Designing a nanobody against a DUF7660 domain-containing protein

The target, a DUF7660 domain-containing protein from Sphaerimonospora thailandensis, had this sequence: MVEVNELGDGLEEVRARGDLVQFIQGLRLNLREDSSSWENVSLDGYLEAMSAWLEDLEGLMNNKGHPVPENPSWALIAEMLQAAAVYE

The starting binder, a nanobody of 120 residues, had this sequence: EVQLAESGGGLVEPGGSLRLSCAASGRPISVYIMGWGRQAPGKQRELVATISGSGRTEYVDSVKGRFTISRDNAKNTVYLQMNSLKPEDTAVYYCNARLLVYLGKKSESWGQGTQVTVSS

Modelled complex:
């Protein structure tokens, strides 16, 4: 029986612009308090990882069984920002 | 860590109202999805209401139309207005704070709870 993960979980709660703002502030807090979880802590390295993740996006989406979106959702943008912290 | 302290619970007659408050300290609630959960004796804790940073609210069906969650980021406080209370609403109510970000460890905090008893 599926209750809607009742009241949301992670990236699926990023449904509007304000949710992305909240997500980014959480990401900043995570960087400041748990930077050891990040592979890419310099701005240059973070942007490089973001670009690489986006280049790989079609493959990543296909591995999940999802179509490649023509336009990004707020959730996809949040996923990109989080992935860039750790993508190599 | 965010610290959460609930207040406002008590004994109320069926059909009555209560307003719960959750005072947060240690971190601004603006970075969290805030919520209220409840746990009745012998049952699992369940989230019943959440509010995002953008103000979007969600409720479980059993409380829709009767409960209203709100937040005041300037006061670092979350509220649950409970109207038309029923005996089934009797539980310990807990404030919840959850980050959207998941890197490493999931970040979720619960308060200590405040008892709500709805009885004739």
């Amino acid at each position: 029986m599926v209750e809607v993960n009742e009241l949301g979980d992670g990236l699926e709660e990023v449904r509007a612009r304000g949710d992305l703002v909240q997500f980014i502030q959480g990401l900043r807090l995570n960087l400041r308090e748990d930077s050891s979880s990040w592979e890419n802590v310099s701005l240059d390295g973070y942007l490089e990882a973001m670009s690489a993740w986006l280049e790989d996006l079609e493959g990543l989406m296909n591995n999940k069984g999802h179509p490649v979106p023509e336009n990004p959702s707020w959730a996809l943008i949040a996923e990109m920002l989080q992935a860039a912290a750790v993508y190599e | 860590e965010v610290q959460l302290a609930e207040s406002g619970g008590g004994l109320v007659e069926p059909g009555g109202s209560l307003r719960l408050s959750c005072a947060a300290s240690g971190r601004p609630i603006s970075v969290y999805i805030m919520g209220w959960g409840r746990q009745a004796p012998g049952k699992q804790r369940e989230l019943v209401a959440t509010i995002s940073g953008s103000g979007r609210t969600e409720y479980v069906d059993s409380v829709k139309g009767r409960f209203t969650i709100s937040r005041d980021n300037a006061k670092n406080t979350v509220y649950l207005q409970m109207n038309s209370l029923k005996p089934e609403d009797t539980a310990v109510y807990y404030c919840n704070a959850r980050l959207l970000v998941y890197l490493g460890k999931k970040s979720e905090s619960w308060g200590q709870g405040t008892q709500v008893t709805v009885s004739s």

The site combined target helices, including the stretch from Gly18 to Glu33 and the surface around Gln82, with an acidic loop region near Asp9. The nanobody reached it mainly through its three binding loops, CDR1, CDR2 and CDR3. Residues are numbered sequentially along each chain, without an antibody numbering scheme. All structures and changes in binding were computed, and none was checked by measurement. Each candidate was made by substitution in the best design so far and compared with it.

The first candidate changed valine 31 to isoleucine and tyrosine 102 to lysine, and the complex was predicted to bind more tightly than the starting one. In CDR1, Ile31 rested against target Gln25 as valine had, while Lys102 in CDR3 kept the backbone hydrogen bond to target Gln82. Framework Val60 gained contact with target Leu7. Neither substitution could be credited alone, and both were carried forward.

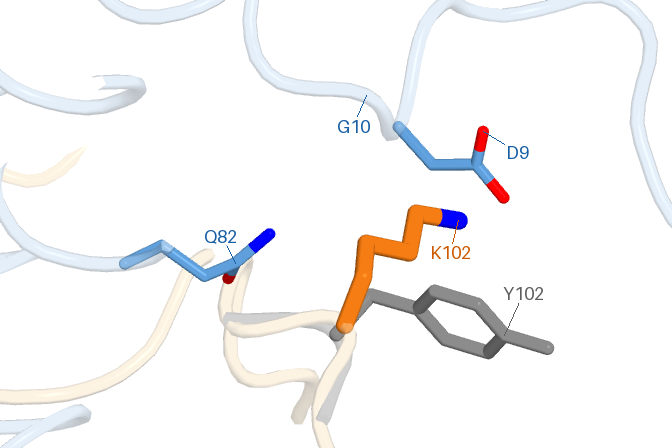
Tyrosine 102 to lysine near target Asp9, Gly10 and Gln82, with the old side chain gray, the new one orange and target residues blue. The close-ups each come from a single predicted structure, whose polar contacts are dashed; only those that persist from model to model count as bonds in the text.

After changing glutamate 58 to aspartate, predicted affinity stood below that of the best design so far. The shorter CDR2 side chain lost its salt bridge to target Arg15 but stayed near the like charge of target Glu13. Binder Leu100 also lost contact with that glutamate.

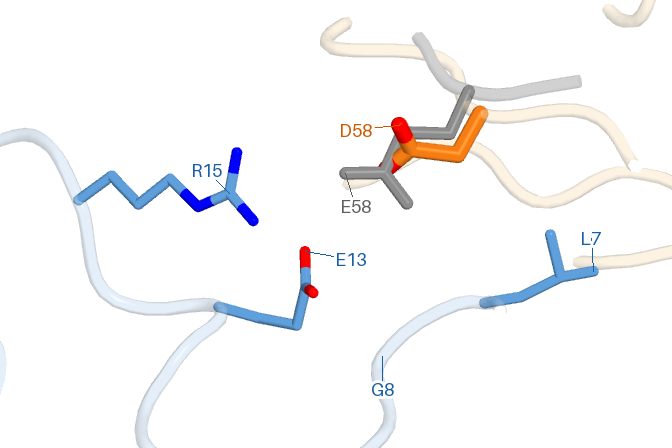
Glutamate 58 to aspartate, with target Glu13 and Arg15.

With serine 54 changed to aspartate, computed affinity turned out about the same. This CDR2 serine had touched target Gly18 and hydrogen-bonded to target Asp19, where aspartate instead set acid against acid. New contacts, including a salt bridge from binder Arg98 to target Glu13, may have compensated. Serine stayed.

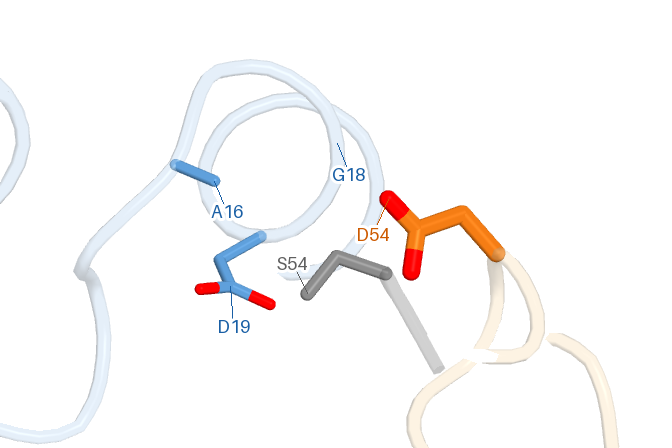
Serine 54 to aspartate, with target Gly18 and Asp19.

Following the substitutions of arginine 27 to glutamine and arginine 98 to lysine, predicted binding was essentially unaltered. Gln27 in CDR1 still lay against target Leu29 but gave up the salt bridge to target Glu33. Lys98 in CDR3 formed one with target Asp9, which arginine had only grazed. Loss and gain may have cancelled, and neither substitution was kept.

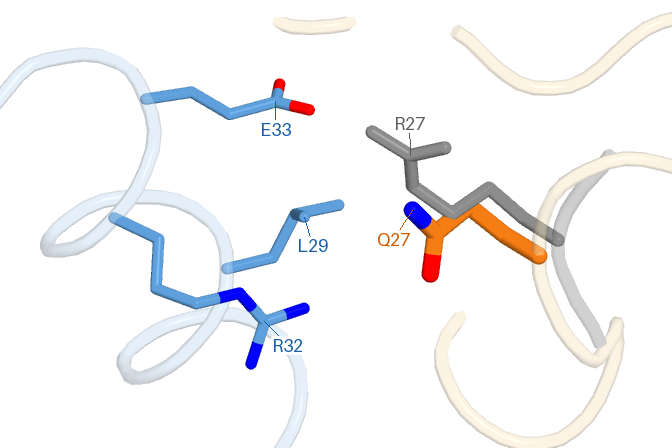
Arginine 27 to glutamine, with target Leu29 and Glu33.

The next candidate changed arginine 56 to alanine, and modelled binding held steady. Alanine gave up this CDR2 arginine's salt bridges to target Glu13 and Asp19, but also escaped the like charge of target Arg15. That relief, with binder Arg98 now pairing with target Glu13, possibly offset the loss. Arginine was retained.

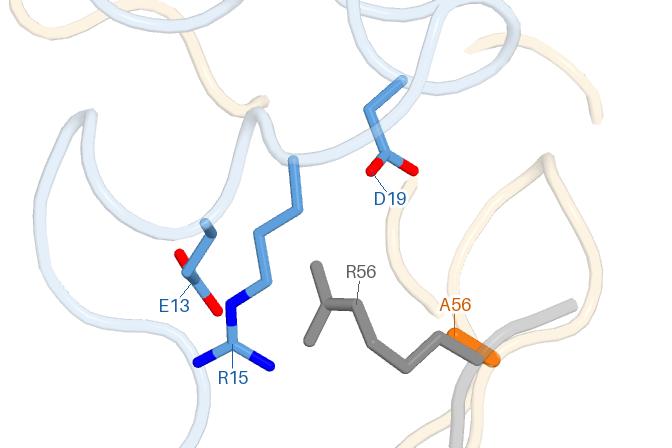
Arginine 56 to alanine, with target Glu13, Arg15 and Asp19.

In the variant changing tyrosine 32 to glycine and arginine 98 to threonine, the predicted association was weaker than in the best design so far. Neither new residue held a steady contact, and the CDR1 backbone hydrogen bond from position 32 to target Gln22 disappeared. Glycine may have loosened the loop, though the two effects could not be separated.

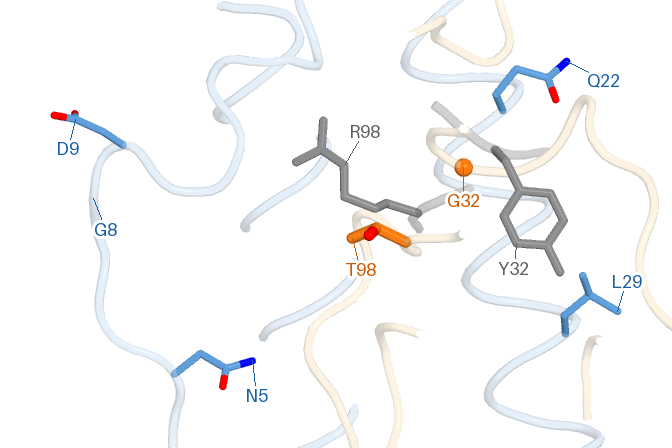
Tyrosine 32 to glycine and arginine 98 to threonine, with target Gly8, Asp9 and Gln22.

Changing arginine 27 to lysine gave a complex predicted to bind less tightly. Lysine preserved both the contact with target Leu29 and the salt bridge to target Glu33, so the contacts did not explain the decline.

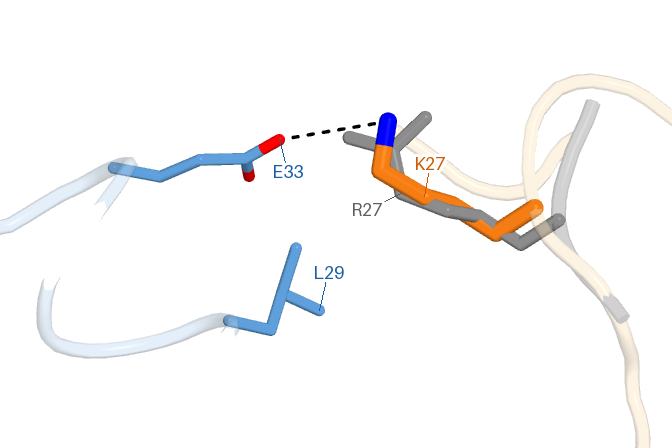
Arginine 27 to lysine, with target Leu29 and Glu33.

After changing glutamate 58 to methionine and lysine 105 to asparagine, expected affinity fell below that of the best design so far. Methionine exchanged the salt bridge to target Arg15 for nonpolar contact with target Leu7, while position 105 in CDR3 only brushed target Asp34 either way. The lost bridge was a plausible but unisolated cause.

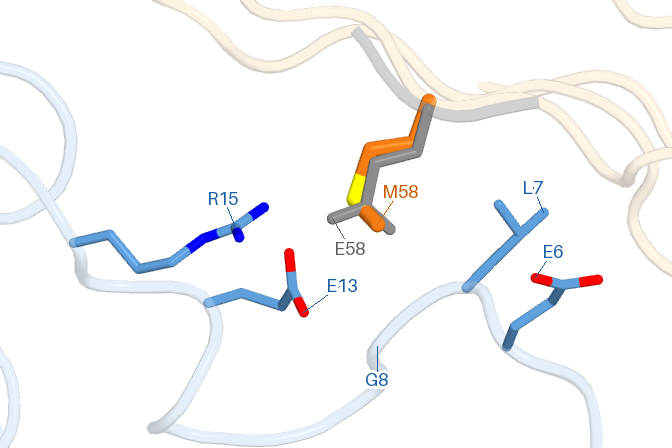
Glutamate 58 to methionine, with target Leu7, Glu13 and Arg15.

With arginine 98 changed to serine, predicted affinity was about unchanged. Arginine had only skimmed target Gly8 and Asp9, and serine made no lasting contact, suggesting that the position contributed little at this stage. Arginine stayed.

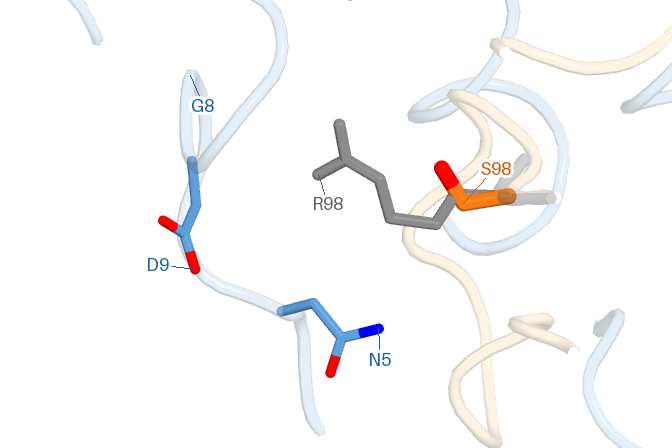
Arginine 98 to serine, with target Gly8 and Asp9.

Following the substitution of isoleucine 33 to glutamine, predicted binding was enhanced. In CDR1, isoleucine had only grazed target Gln22, and glutamine lightly touched target Gly8, Asp9 and Glu13 as well. Binder Arg98 and Lys106 engaged target Asp9, and binder Ser54 added a backbone hydrogen bond to target Asp19, although binder Tyr32 lost its bond to target Gln22. A polar amide perhaps suited these acidic surroundings better and let its neighbors settle. This became the best design so far.

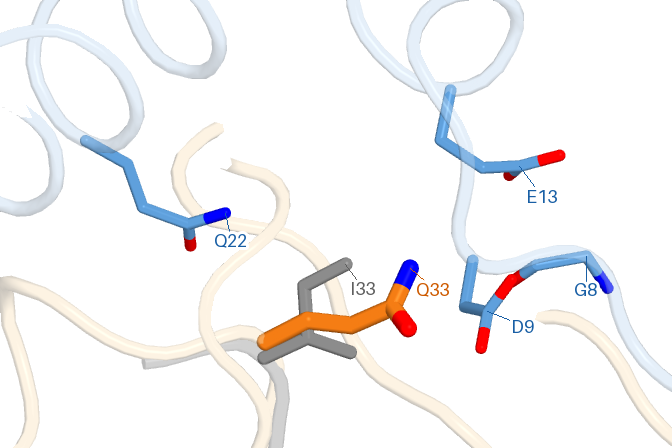
Isoleucine 33 to glutamine, with target Gly8, Asp9, Glu13 and Gln22.

Glutamate 58 to aspartate was tried on this new background, and modelled binding stayed level. The salt bridge to target Arg15 was lost again, but binder Arg98 gained a hydrogen bond to the backbone of target Gly8. The cost of losing that bridge apparently depended on context. Glutamate was retained.

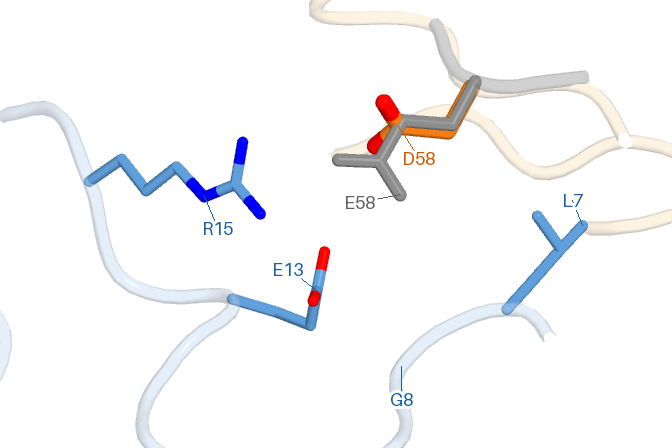
Glutamate 58 to aspartate, with target Gly8, Glu13 and Arg15.

In the valine 101 to tyrosine variant, the predicted association was far weaker. Both CDR3 side chains lay against target Phe23, Gly26, Leu27 and Asn30, so the contacts alone gave no explanation. A large ring with a polar hydroxyl probably fitted poorly in a helical hollow that suited compact valine.

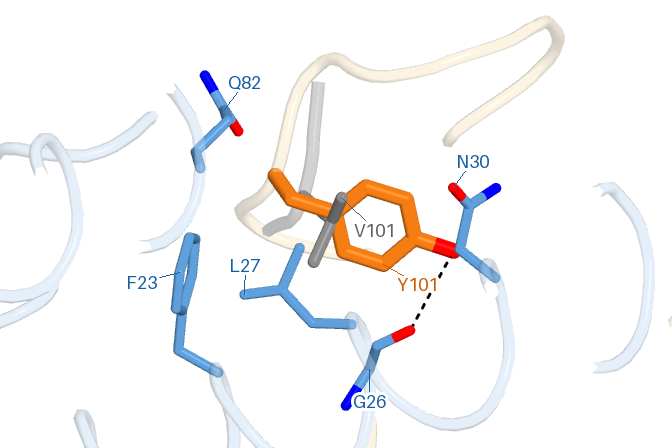
Valine 101 to tyrosine, with target Phe23, Gly26, Leu27 and Asn30.

Changing arginine 56 to lysine gave a complex expected to bind less tightly. Lysine lost arginine's salt bridges and its hydrogen bond to the backbone of target Glu13, yet remained near target Arg15. Unlike alanine earlier, it seemed to keep the repulsion while forfeiting the attractions.

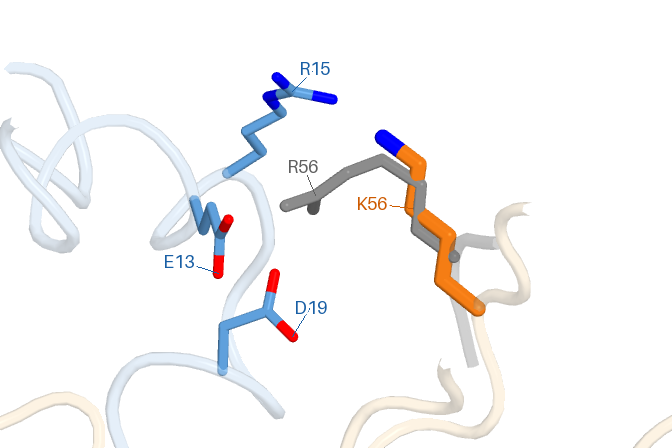
Arginine 56 to lysine, with target Glu13, Arg15 and Asp19.

After changing leucine 100 to proline, predicted affinity stood far below that of the best design so far. This CDR3 leucine had spanned target Asp9, Glu13 and Phe23, whereas proline reached only the phenylalanine. Binder Arg98 also lost its salt bridge to target Asp9. Proline likely both filled less space and constrained the loop's backbone.

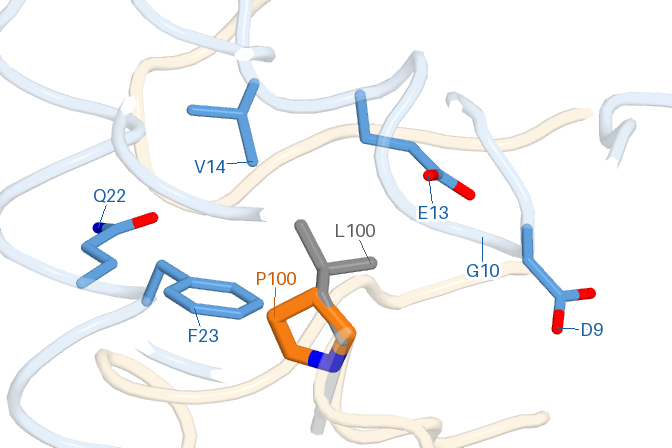
Leucine 100 to proline, with target Asp9, Glu13 and Phe23.

With leucine 99 changed to alanine, computed affinity turned out much lower. The CDR3 leucine had covered target Gly26, whose lack of a side chain leaves room on the helix, and alanine made no steady contact. Binder Gly53 and Ser54 also lost backbone hydrogen bonds to target Gln22 and Asp19, suggesting that leucine helped seat the wider interface.

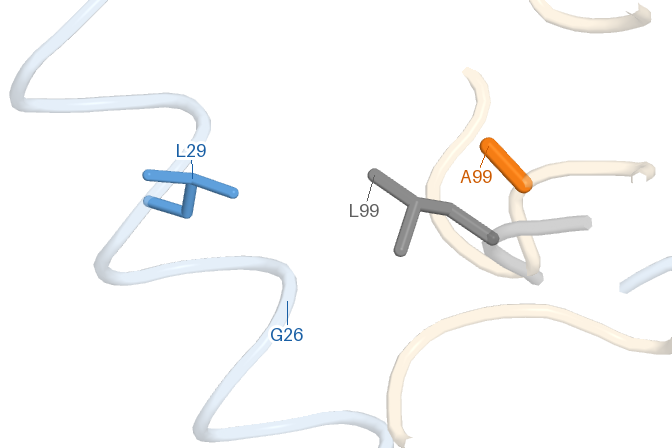
Leucine 99 to alanine, with target Gly26 and Leu29.

Following the substitutions of arginine 27 to histidine and lysine 105 to asparagine, predicted binding was about the same. Histidine stayed against target Leu29 and replaced the salt bridge to target Glu33 with a hydrogen bond. Asn105 gained a backbone hydrogen bond to target Asp34, while CDR2 lost bonds to target Asp19. These changes may have balanced, and neither substitution was kept.

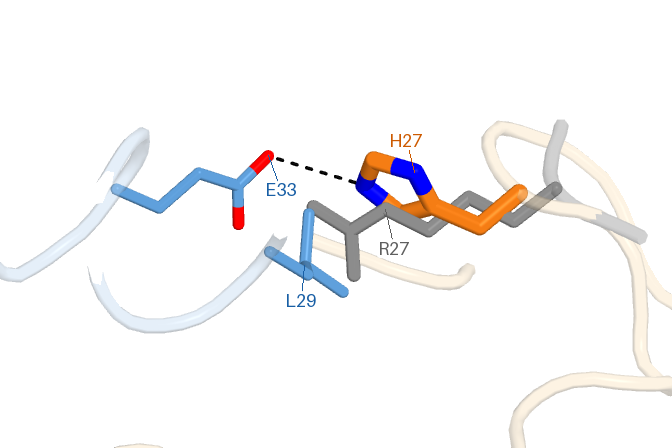
Arginine 27 to histidine, with target Leu29 and Glu33.

Another candidate changed lysine 102 to phenylalanine, and modelled binding dropped. By now, the lysine had a salt bridge and a hydrogen bond to target Asp9. Phenylalanine lost both and touched target Gly10, keeping the backbone bond to target Gln82. Together with the earlier replacement of tyrosine, this suggested that a positive charge suited the position better than a ring.

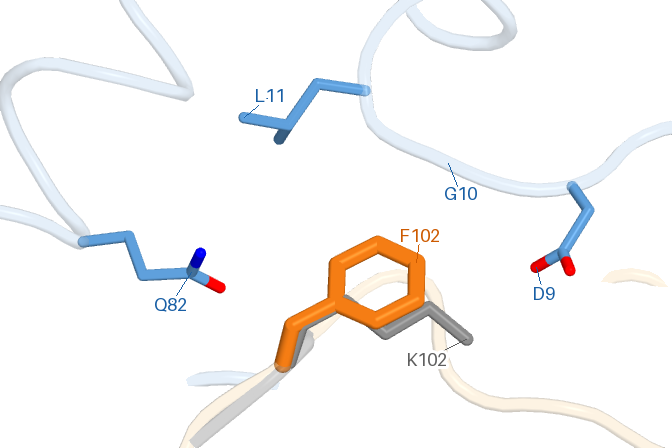
Lysine 102 to phenylalanine, with target Asp9, Gly10 and Gln82.

When serine 54 to aspartate was revisited, the predicted association was weaker than in the best design so far. Aspartate again faced the like charge of target Asp19, the hydrogen bonds from binder Ser52 and Ser54 to that residue vanished, and the nanobody shifted position. With serine's added backbone bond, this background may have had more to lose.

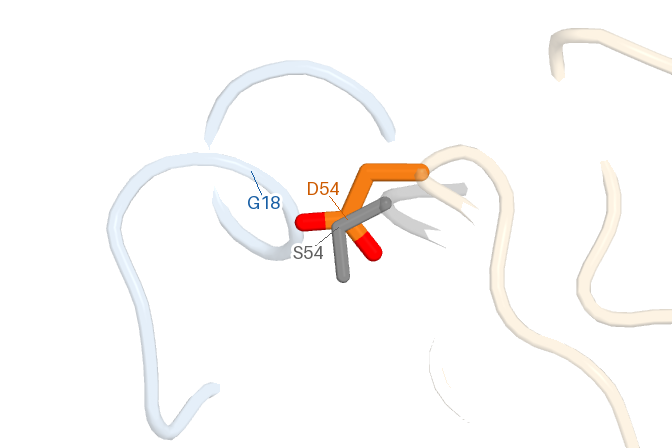
Serine 54 to aspartate near target Gly18, with the old binder laid onto the new pose.

Changing leucine 103 to isoleucine gave a complex predicted to bind more tightly. This CDR3 residue kept its backbone hydrogen bond to target Asn30 and its contacts with target Trp38 and Gln82, and now also reached target Ser37. Isoleucine, branched nearer the backbone, probably fitted this surface more closely. The substitution was kept.

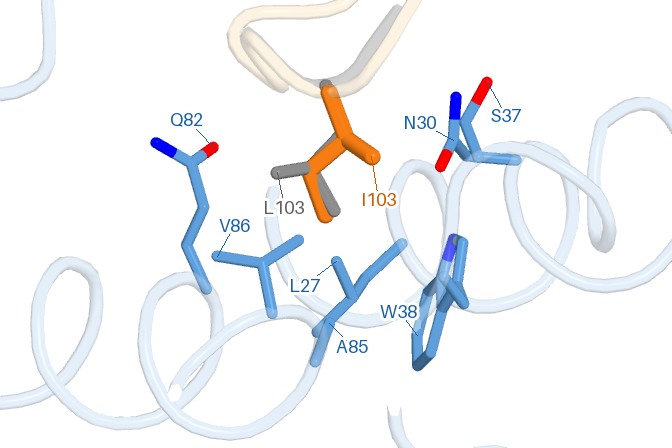
Leucine 103 to isoleucine, with target Asn30, Ser37, Trp38 and Gln82.

The best design overall combined valine 31 to isoleucine, isoleucine 33 to glutamine, tyrosine 102 to lysine and leucine 103 to isoleucine. It was predicted to bind far better than the starting design, with moderate confidence in the modelled interface.

Its sequence was: EVQLAESGGGLVEPGGSLRLSCAASGRPISIYQMGWGRQAPGKQRELVATISGSGRTEYVDSVKGRFTISRDNAKNTVYLQMNSLKPEDTAVYYCNARLLVKIGKKSESWGQGTQVTVSS

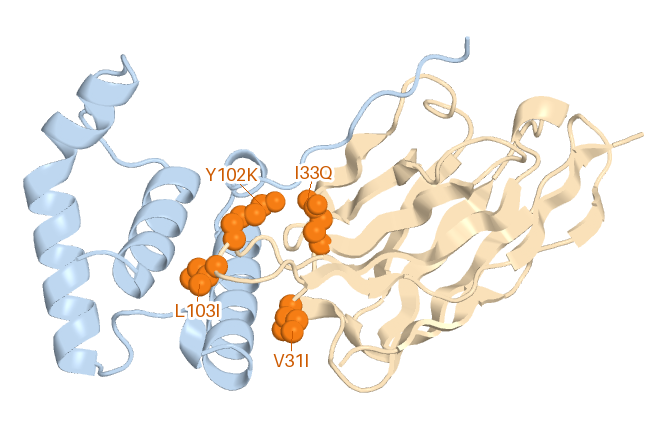
The whole final complex, with the target pale blue, the binder pale orange and side chains that differ from the start as orange spheres.

For this target, the predictions favored a close-fitting aliphatic core in the binder's CDR3: Leu99 over target Gly26, Leu100 against target Phe23, compact Val101 beside target Phe23 and Leu27, and Ile103 against target Trp38. Alanine at 99, proline at 100 and tyrosine at 101 carried the largest predicted penalties.

Around that core, the predictions favored polar partners for the target's acids: binder Lys102 for target Asp9, binder Gln33 near target Glu13, and small, neutral binder Ser54 for target Asp19. Binder Glu58, long enough to reach target Arg15, was never bettered. Binder positions 98 and 105 appeared more tolerant. The substitutions to avoid, on these predictions, were those that disturbed the core, put an acid at 54 or a ring at 102, or assumed that lysine could stand in for arginine at 27 or 56.